Target, a bacterial plasmid maintenance system killer protein: MNIYTEDEALIELLEEGCTNDKRYKKLPKDVIKGYIKAYNHLRAATRIEDLFRVGSLHYERLKGNLKDLESVRCTGRWRLIFKSSAIDGSLIITEIELIEISNHYGD

Starting binder, a 121-residue nanobody: QVQLVETGGGLVQPGGSLRLSCTASGFTFRKYHMHWVRQAPGKGLEWLSSILRNSRTTSYADSVKGRFTISRDNAKNTLYLQMNSLQPDDTAVYFCARSLGVFFEEDADYWGQGTQVTVSS

Predicted structure:
Amino acid sequence: MNIYTEDEALIELLEEGCTNDKRYKKLPKDVIKGYIKAYNHLRAATRIEDLFRVGSLHYERLKGNLKDLESVRCTGRWRLIFKSSAIDGSLIITEIELIEISNHYGD
Amino acid sequence: QVQLVETGGGLVQPGGSLRLSCTASGFTFRKYHMHWVRQAPGKGLEWLSSILRNSRTTSYADSVKGRFTISRDNAKNTLYLQMNSLQPDDTAVYFCARSLGVFFEEDADYWGQGTQVTVSS
Repeated sequence: MNIYTEDEALIELLEEGCTNDKRYKKLPKDVIKGYIKAYNHLRAATRIEDLFRVGSLHYERLKGNLKDLESVRCTGRWRLIFKSSAIDGSLIITEIELIEISNHYGD
Repeated sequence: QVQLVETGGGLVQPGGSLRLSCTASGFTFRKYHMHWVRQAPGKGLEWLSSILRNSRTTSYADSVKGRFTISRDNAKNTLYLQMNSLQPDDTAVYFCARSLGVFFEEDADYWGQGTQVTVSS
């Protein structure tokens, strides 16, 4: 299973714990830690239901203009938005693309 | 200054096609997700389609799915909407919009002036 992103800031957060990207350079440290923890859960998943079973992730599929996207909780109102791909006709995940960290999905 | 300029609108017959363009300037286009919305006379805004900055992740409203295709060229700072099988109900002003975040309603922060599309026999 392959996890990738074209967003350099998301990579910097994983590797360096910080980034100069204006979207994320002022993120609270607990949000960054939550993002890394969520990333590790995604790395460990083989099937989509593995994400449902981790209650603290609060896995959801999105609606509206985002209906092909998914989210898991980082901490509080902050969520990691991503897209998973699976083998045709199965729930076995082959790829995950990380899209962004957002607080607009909040409660 | 930030600009989004829509072009390619016009008058077409039912069943016809149009290709809209949205040319961006004054910001780093490749960092933004892009959207098409429209406003028919006397109605509110209707979200039609989105394409994320990765140029691959797209979504469509049910009313246009299969007929409209969104695309972008980050090298040319241009967003496109190919509209096929146009019907009179597609008559509207069409706007492009940008966002840093994926949620159109919460994250869109700039719209263009719009281009008129009229579908009539």

The site combined an acidic patch (target E6, D7, E97, E100) with a hydrophobic one (target L62, L66, L69, I99), along with target R23, N65, H104 and Y105. The binder met it mainly through CDR2 and CDR3. Numbering is sequential along each chain, and residues not marked as the target's belong to the binder.

All structures and outcomes here were computed, not measured. Each round made a mutation in the reference, the best design up to that point, and only improvements were carried forward.

Round 1 made E106T in CDR3, where the glutamate had rested against target H104. The predicted consequence for complex formation was a gain, and E106T entered the reference. Threonine kept the same contact, so the benefit may have come from shedding a flexible, negatively charged side chain near a largely acidic site.

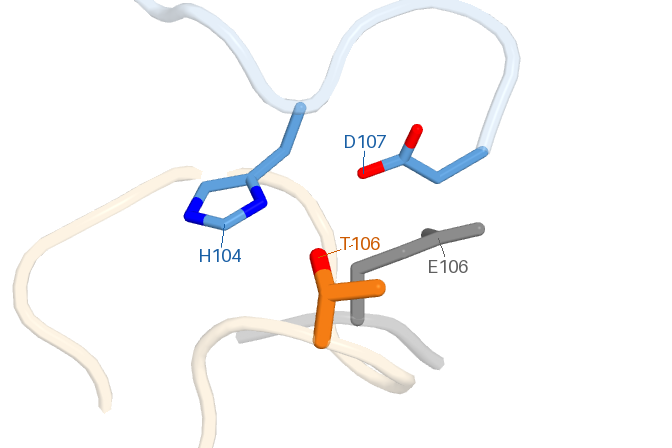
E106T, with the old side chain in gray, the new one in orange, and target H104 and D107 in blue. Dashes in these pictures mark polar contacts in a single prediction; the text follows the consensus of the predictions, so the two can differ.

Round 2 made G101R in CDR3, at a glycine that only grazed target E100. Against the reference, predicted binding was worse. The arginine lay against target R23 and hydrogen-bonded to its backbone. Despite new contacts elsewhere, V102 lost target L69 and F103 lost target L62, suggesting that the added bulk shifted the loop on the hydrophobic patch.

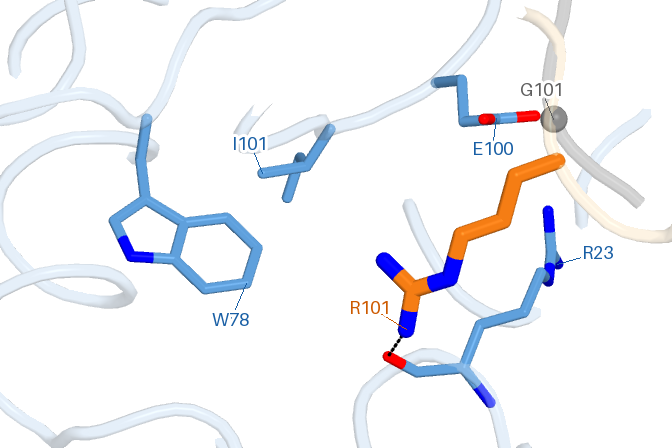
G101R with target R23, W78, E100 and I101.

Round 3 made V102I in CDR3. The valine had touched target L66, L69 and E100, with a hydrogen bond from its backbone to that glutamate. The variant was predicted to associate about as readily as the reference, and valine stayed. Isoleucine kept the bond and exchanged target L69 for I81, apparently an even trade.

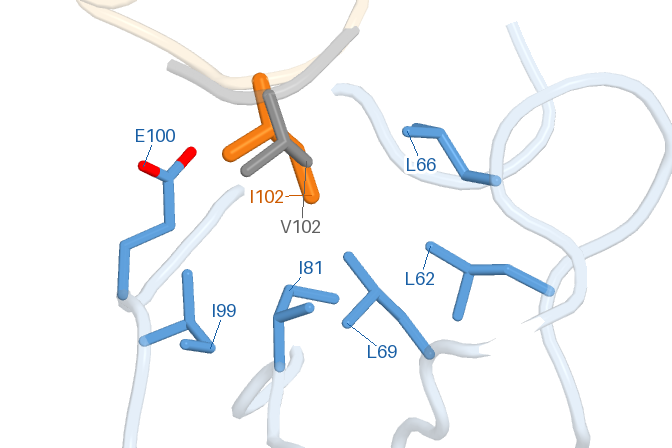
V102I among target L66, L69, I81 and E100.

Round 4 made R53H in CDR2, where the arginine formed a salt bridge with target D7 but sat near the positive target R23. What R53H produced was weaker predicted binding. The histidine could not be placed reliably; it may have given up the salt bridge without supplying anything in return.

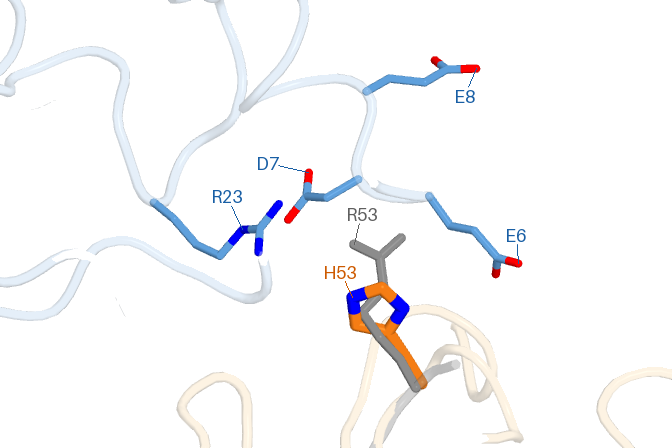
R53H near target E6, D7, E8 and R23.

Round 5 made N54F in CDR2, replacing an asparagine hydrogen-bonded to target E97. With this mutation, computed affinity slipped. The ring lay against target E6 and D7, and S55 took over the hydrogen bond, but R56 lost its salt bridges to target E6 and E97. A nonpolar ring among carboxylates was probably poor compensation.

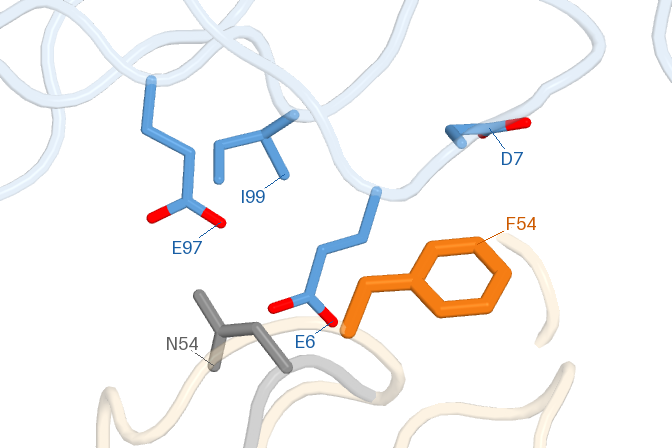
N54F beside target E6, D7, E97 and I99.

Round 6 made V102H, at the valine seated against target L66, L69 and E100. Modelled binding was severely impaired. No dependable pose emerged for the histidine, though a polar ring would plausibly fit badly between leucines that had accepted both valine and isoleucine.

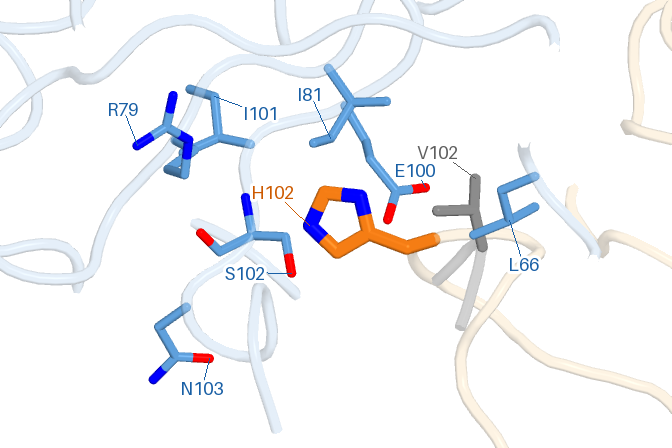
V102H laid onto the earlier design's pose, with target L66, I81, E100 and S102.

Round 7 made G101Y, at the glycine that brushed target E100. For complex formation, the prediction was a loss. Tyrosine reached target R23, E100 and H104, and D62 gained a salt bridge to target K67, yet V102 again came away from target L69. The extra contacts seemed to cost the loop its fit.

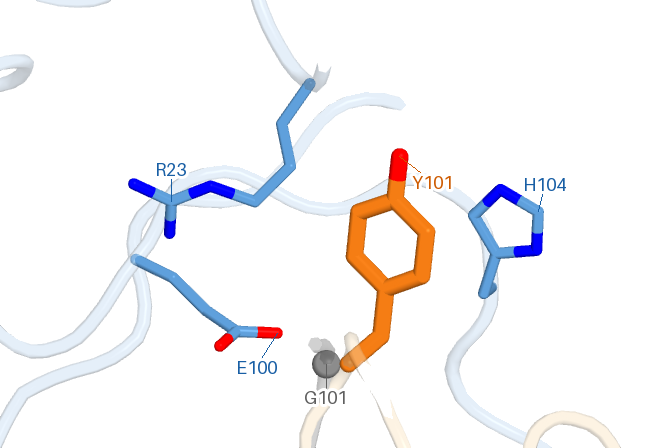
G101Y with target R23, E100 and H104.

Round 8 made E105L, at a CDR3 glutamate with no persistent target contact. The variant's computed binding came out worse than the reference's. Leucine found no lasting partner either, so the contacts did not explain the result.

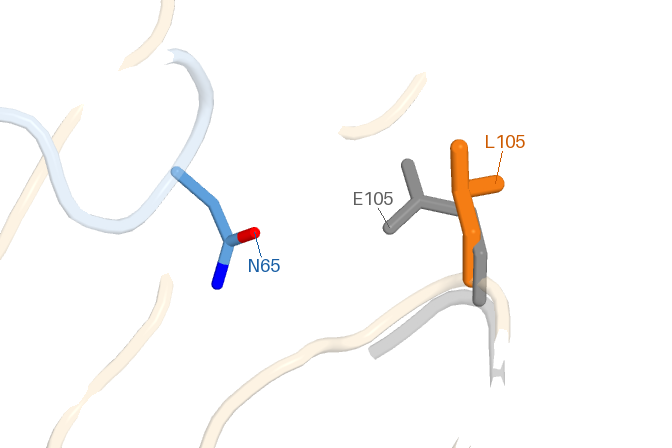
E105L shown with target N65.

Round 9 made N54S, shortening the side chain that bonded to target E97. This variant was expected to associate less readily than the reference. Serine kept that hydrogen bond and touched target E6, but R56 left target E6 and E97 for target Y4 and E95. The asparagine's value may have lain partly in positioning R56.

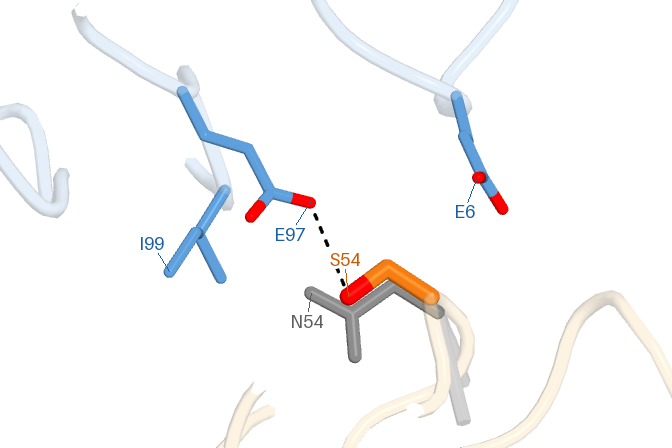
N54S beside target E6, E97 and I99.

Round 10 made L100K in CDR3, where the leucine leaned on target R23. The mutation produced weaker binding in the prediction. The lysine's position was uncertain, but a positive charge in place of a hydrophobic group next to an arginine was a likely liability.

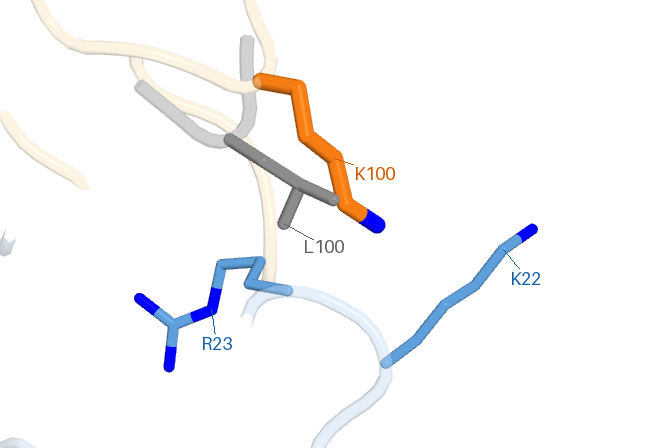
L100K near target K22 and R23.

Round 11 made R56Q in CDR2. The arginine had formed salt bridges with target E6 and E97 and a hydrogen bond with target Y4. With glutamine there, predicted affinity fell. Its placement was unresolved, but a shorter, neutral side chain cannot form those charge pairs, which probably accounted for the drop.

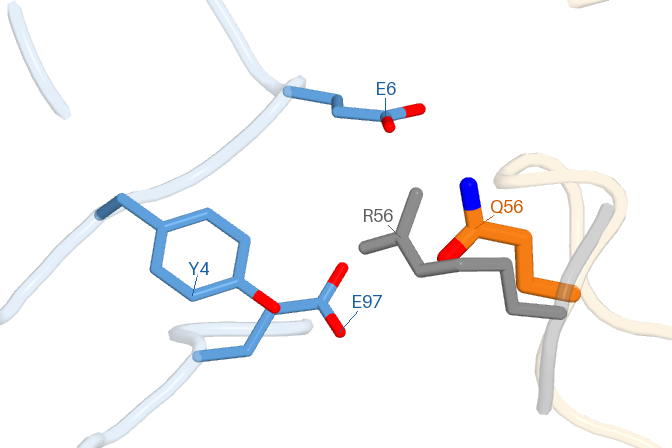
R56Q with target Y4, E6 and E97.

Round 12 made N54Q, lengthening the amide that bonded to target E97. Binding was predicted to be impaired. Glutamine only skimmed target E6, E97 and I99, while R56 lost its bridge to target E97 and V102 lost target L69. The same functional group at a longer reach apparently no longer suited the local geometry.

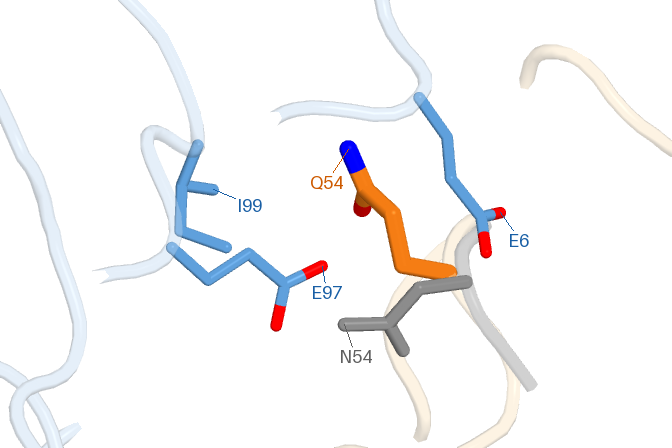
N54Q beside target E6, E97 and I99.

Round 13 made L100Y, at the leucine lying against target R23. The computed effect on complex formation was a gain, and the reference became E106T/L100Y. Tyrosine made only glancing contact with target R23, E100 and H104, too little to explain the result clearly. Its broad ring may have covered this part of the site better.

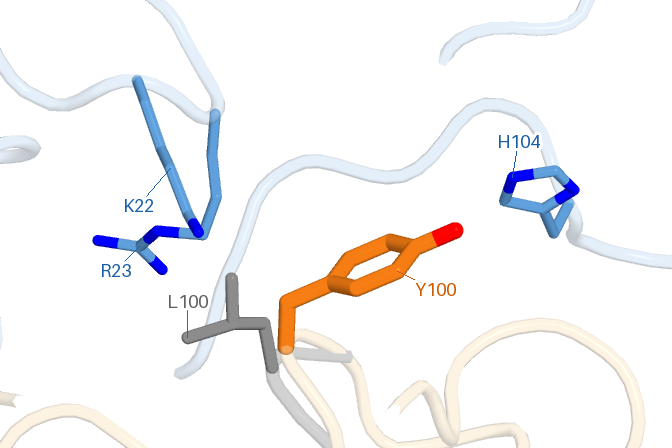
L100Y with target K22, R23 and H104.

Round 14 made F103Y in CDR3, where the phenylalanine nestled among target L62, L66, I81, H104 and Y105. Relative to the reference, modelled binding was worse. Tyrosine kept target L66 and H104 and added target S102, but lost the other partners. Accommodating the hydroxyl probably drew the ring out of its largely hydrophobic seat.

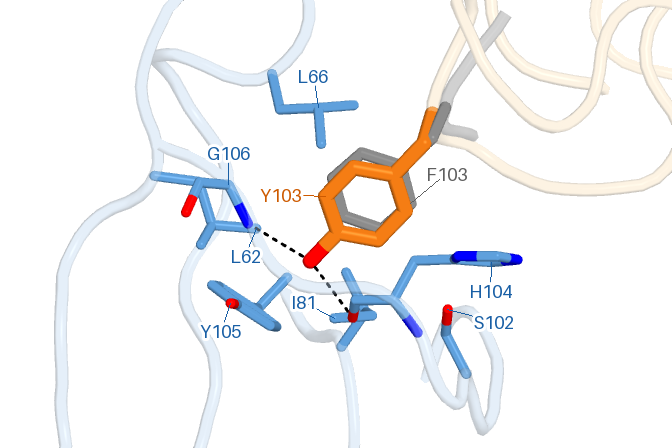
F103Y among target L62, L66, I81, S102, H104 and Y105.

Round 15 made R53Y, at the arginine paired with target D7 and close to target R23. The variant was predicted to associate more readily, and the reference became E106T/L100Y/R53Y. Tyrosine lay against target E6 and I99 and hydrogen-bonded to the latter's backbone, while K31 gained a salt bridge to target D21. Together with relief of the charge repulsion, this seemingly outweighed losing the bridge to target D7, R56's bond to target Y4 and V102's contact with target L66. Histidine may have been too short to do the same.

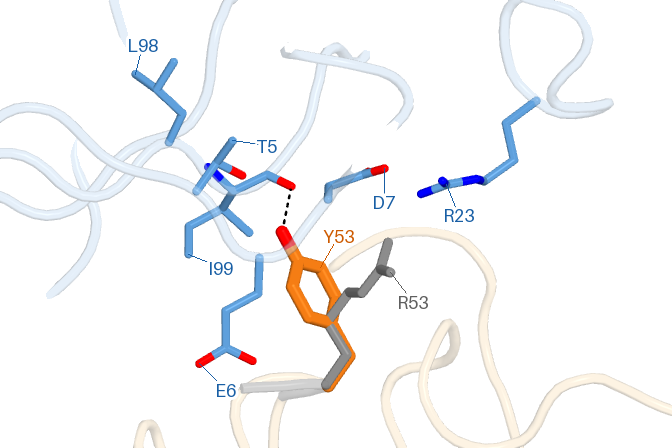
R53Y with target E6, D7, R23 and I99.

Round 16 made G101H, at the glycine still just touching target E100. What it produced was much weaker predicted binding. Histidine contacted target R23 and hydrogen-bonded to target E100, while V102 moved from target L69 to L66. As with arginine and tyrosine, a large side chain here appeared to displace the neighboring loop residues.

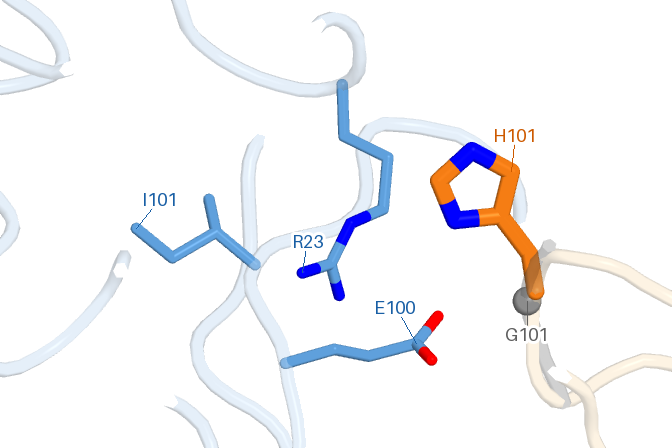
G101H with target R23, E100 and I101.

Round 17 made Y100A, at a tyrosine that in the current reference rested on target H104. With alanine in its place, computed affinity fell sharply. Alanine scarcely reached target E100, T106 no longer packed against target H104, and F103 lost target L66, although V102 gained it. The ring had probably been bracing the rest of CDR3.

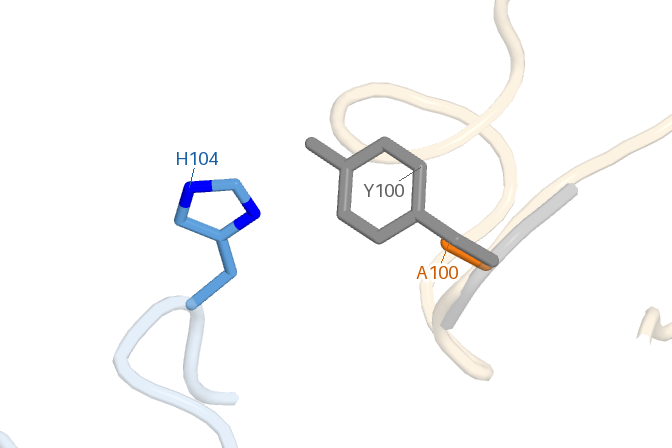
Y100A beside target H104.

Round 18 made V102Y. The valine had touched target L69 and E100, bonding to the glutamate through its backbone. Predicted binding was strongly impaired. Tyrosine met target L66 and hydrogen-bonded to the backbone of target N65, but kept none of the valine's contacts. The space seemed suited to a compact aliphatic group and too tight for a ring.

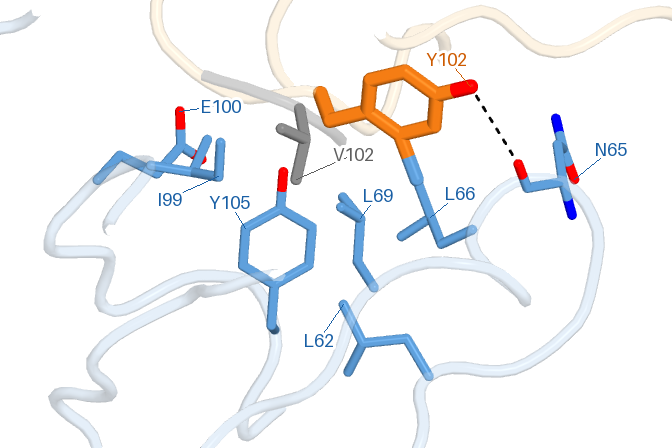
V102Y among target N65, L66, L69 and E100.

Round 19 made N54E, at the asparagine hydrogen-bonded to target E97. The modelled consequence for complex formation was a large loss. The glutamate had no well-defined position, but repulsion from target E6 and E97 was a likely cause, on top of this position's sensitivity to every replacement tried.

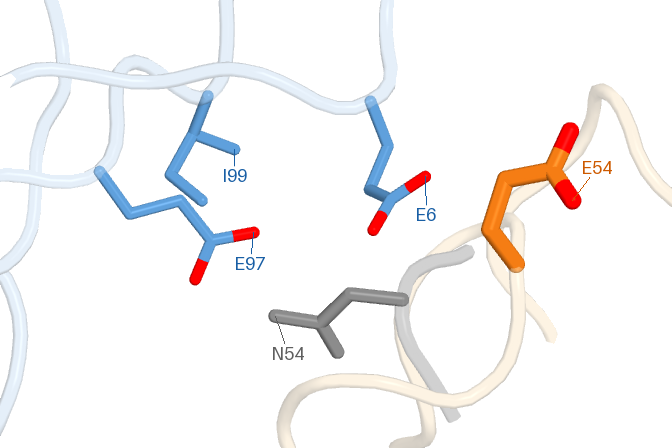
N54E beside target E6, E97 and I99.

The best design overall was R53Y/L100Y/E106T: QVQLVETGGGLVQPGGSLRLSCTASGFTFRKYHMHWVRQAPGKGLEWLSSILYNSRTTSYADSVKGRFTISRDNAKNTLYLQMNSLQPDDTAVYFCARSYGVFFETDADYWGQGTQVTVSS

It was predicted to bind far better than the starting nanobody, with moderate confidence in the modelled interface.

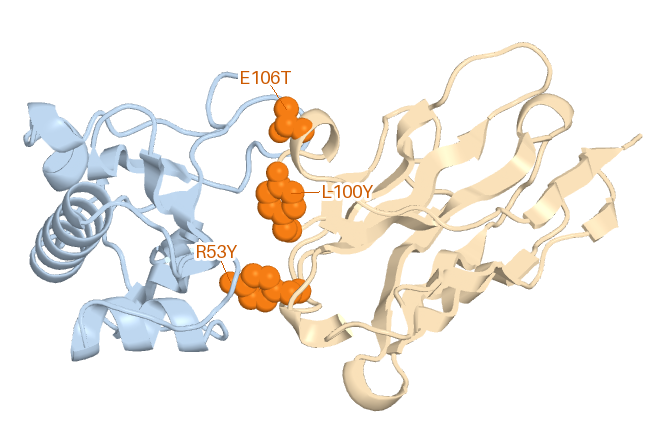
The final complex, with the target in pale blue, the binder in pale orange, and the side chains changed by R53Y/L100Y/E106T as orange spheres.

Across the target's acidic patch, the predictions favored precisely placed polar partners. N54 hydrogen-bonded to target E97, R56 bridged target E6 and E97, and both H33 and the V102 backbone bonded to target E100. In CDR1, R30 and K31 paired with target E8 and D21, though that loop was never mutated. Opposite charge was not always preferred: at binder position 53, near target R23, a tyrosine reaching the backbone of target I99 did better than arginine.

In CDR3, the predictions favored valine or isoleucine at 102 and phenylalanine at 103 against the target's leucines, with glycine at 101. Around target H104, they preferred a large aromatic at binder position 100 and a small, neutral threonine at 106.

They disfavored bulky side chains at binder position 101, rings at 102, a hydroxyl on the ring at 103, lysine or alanine at 100, histidine at 53 and, for no evident reason, leucine at 105. They also argued against neutralizing R56 or replacing N54, especially with an acid. Added contacts often failed to help when neighboring residues lost their own, so the predictions favored judging each side chain by its effect on the whole loop.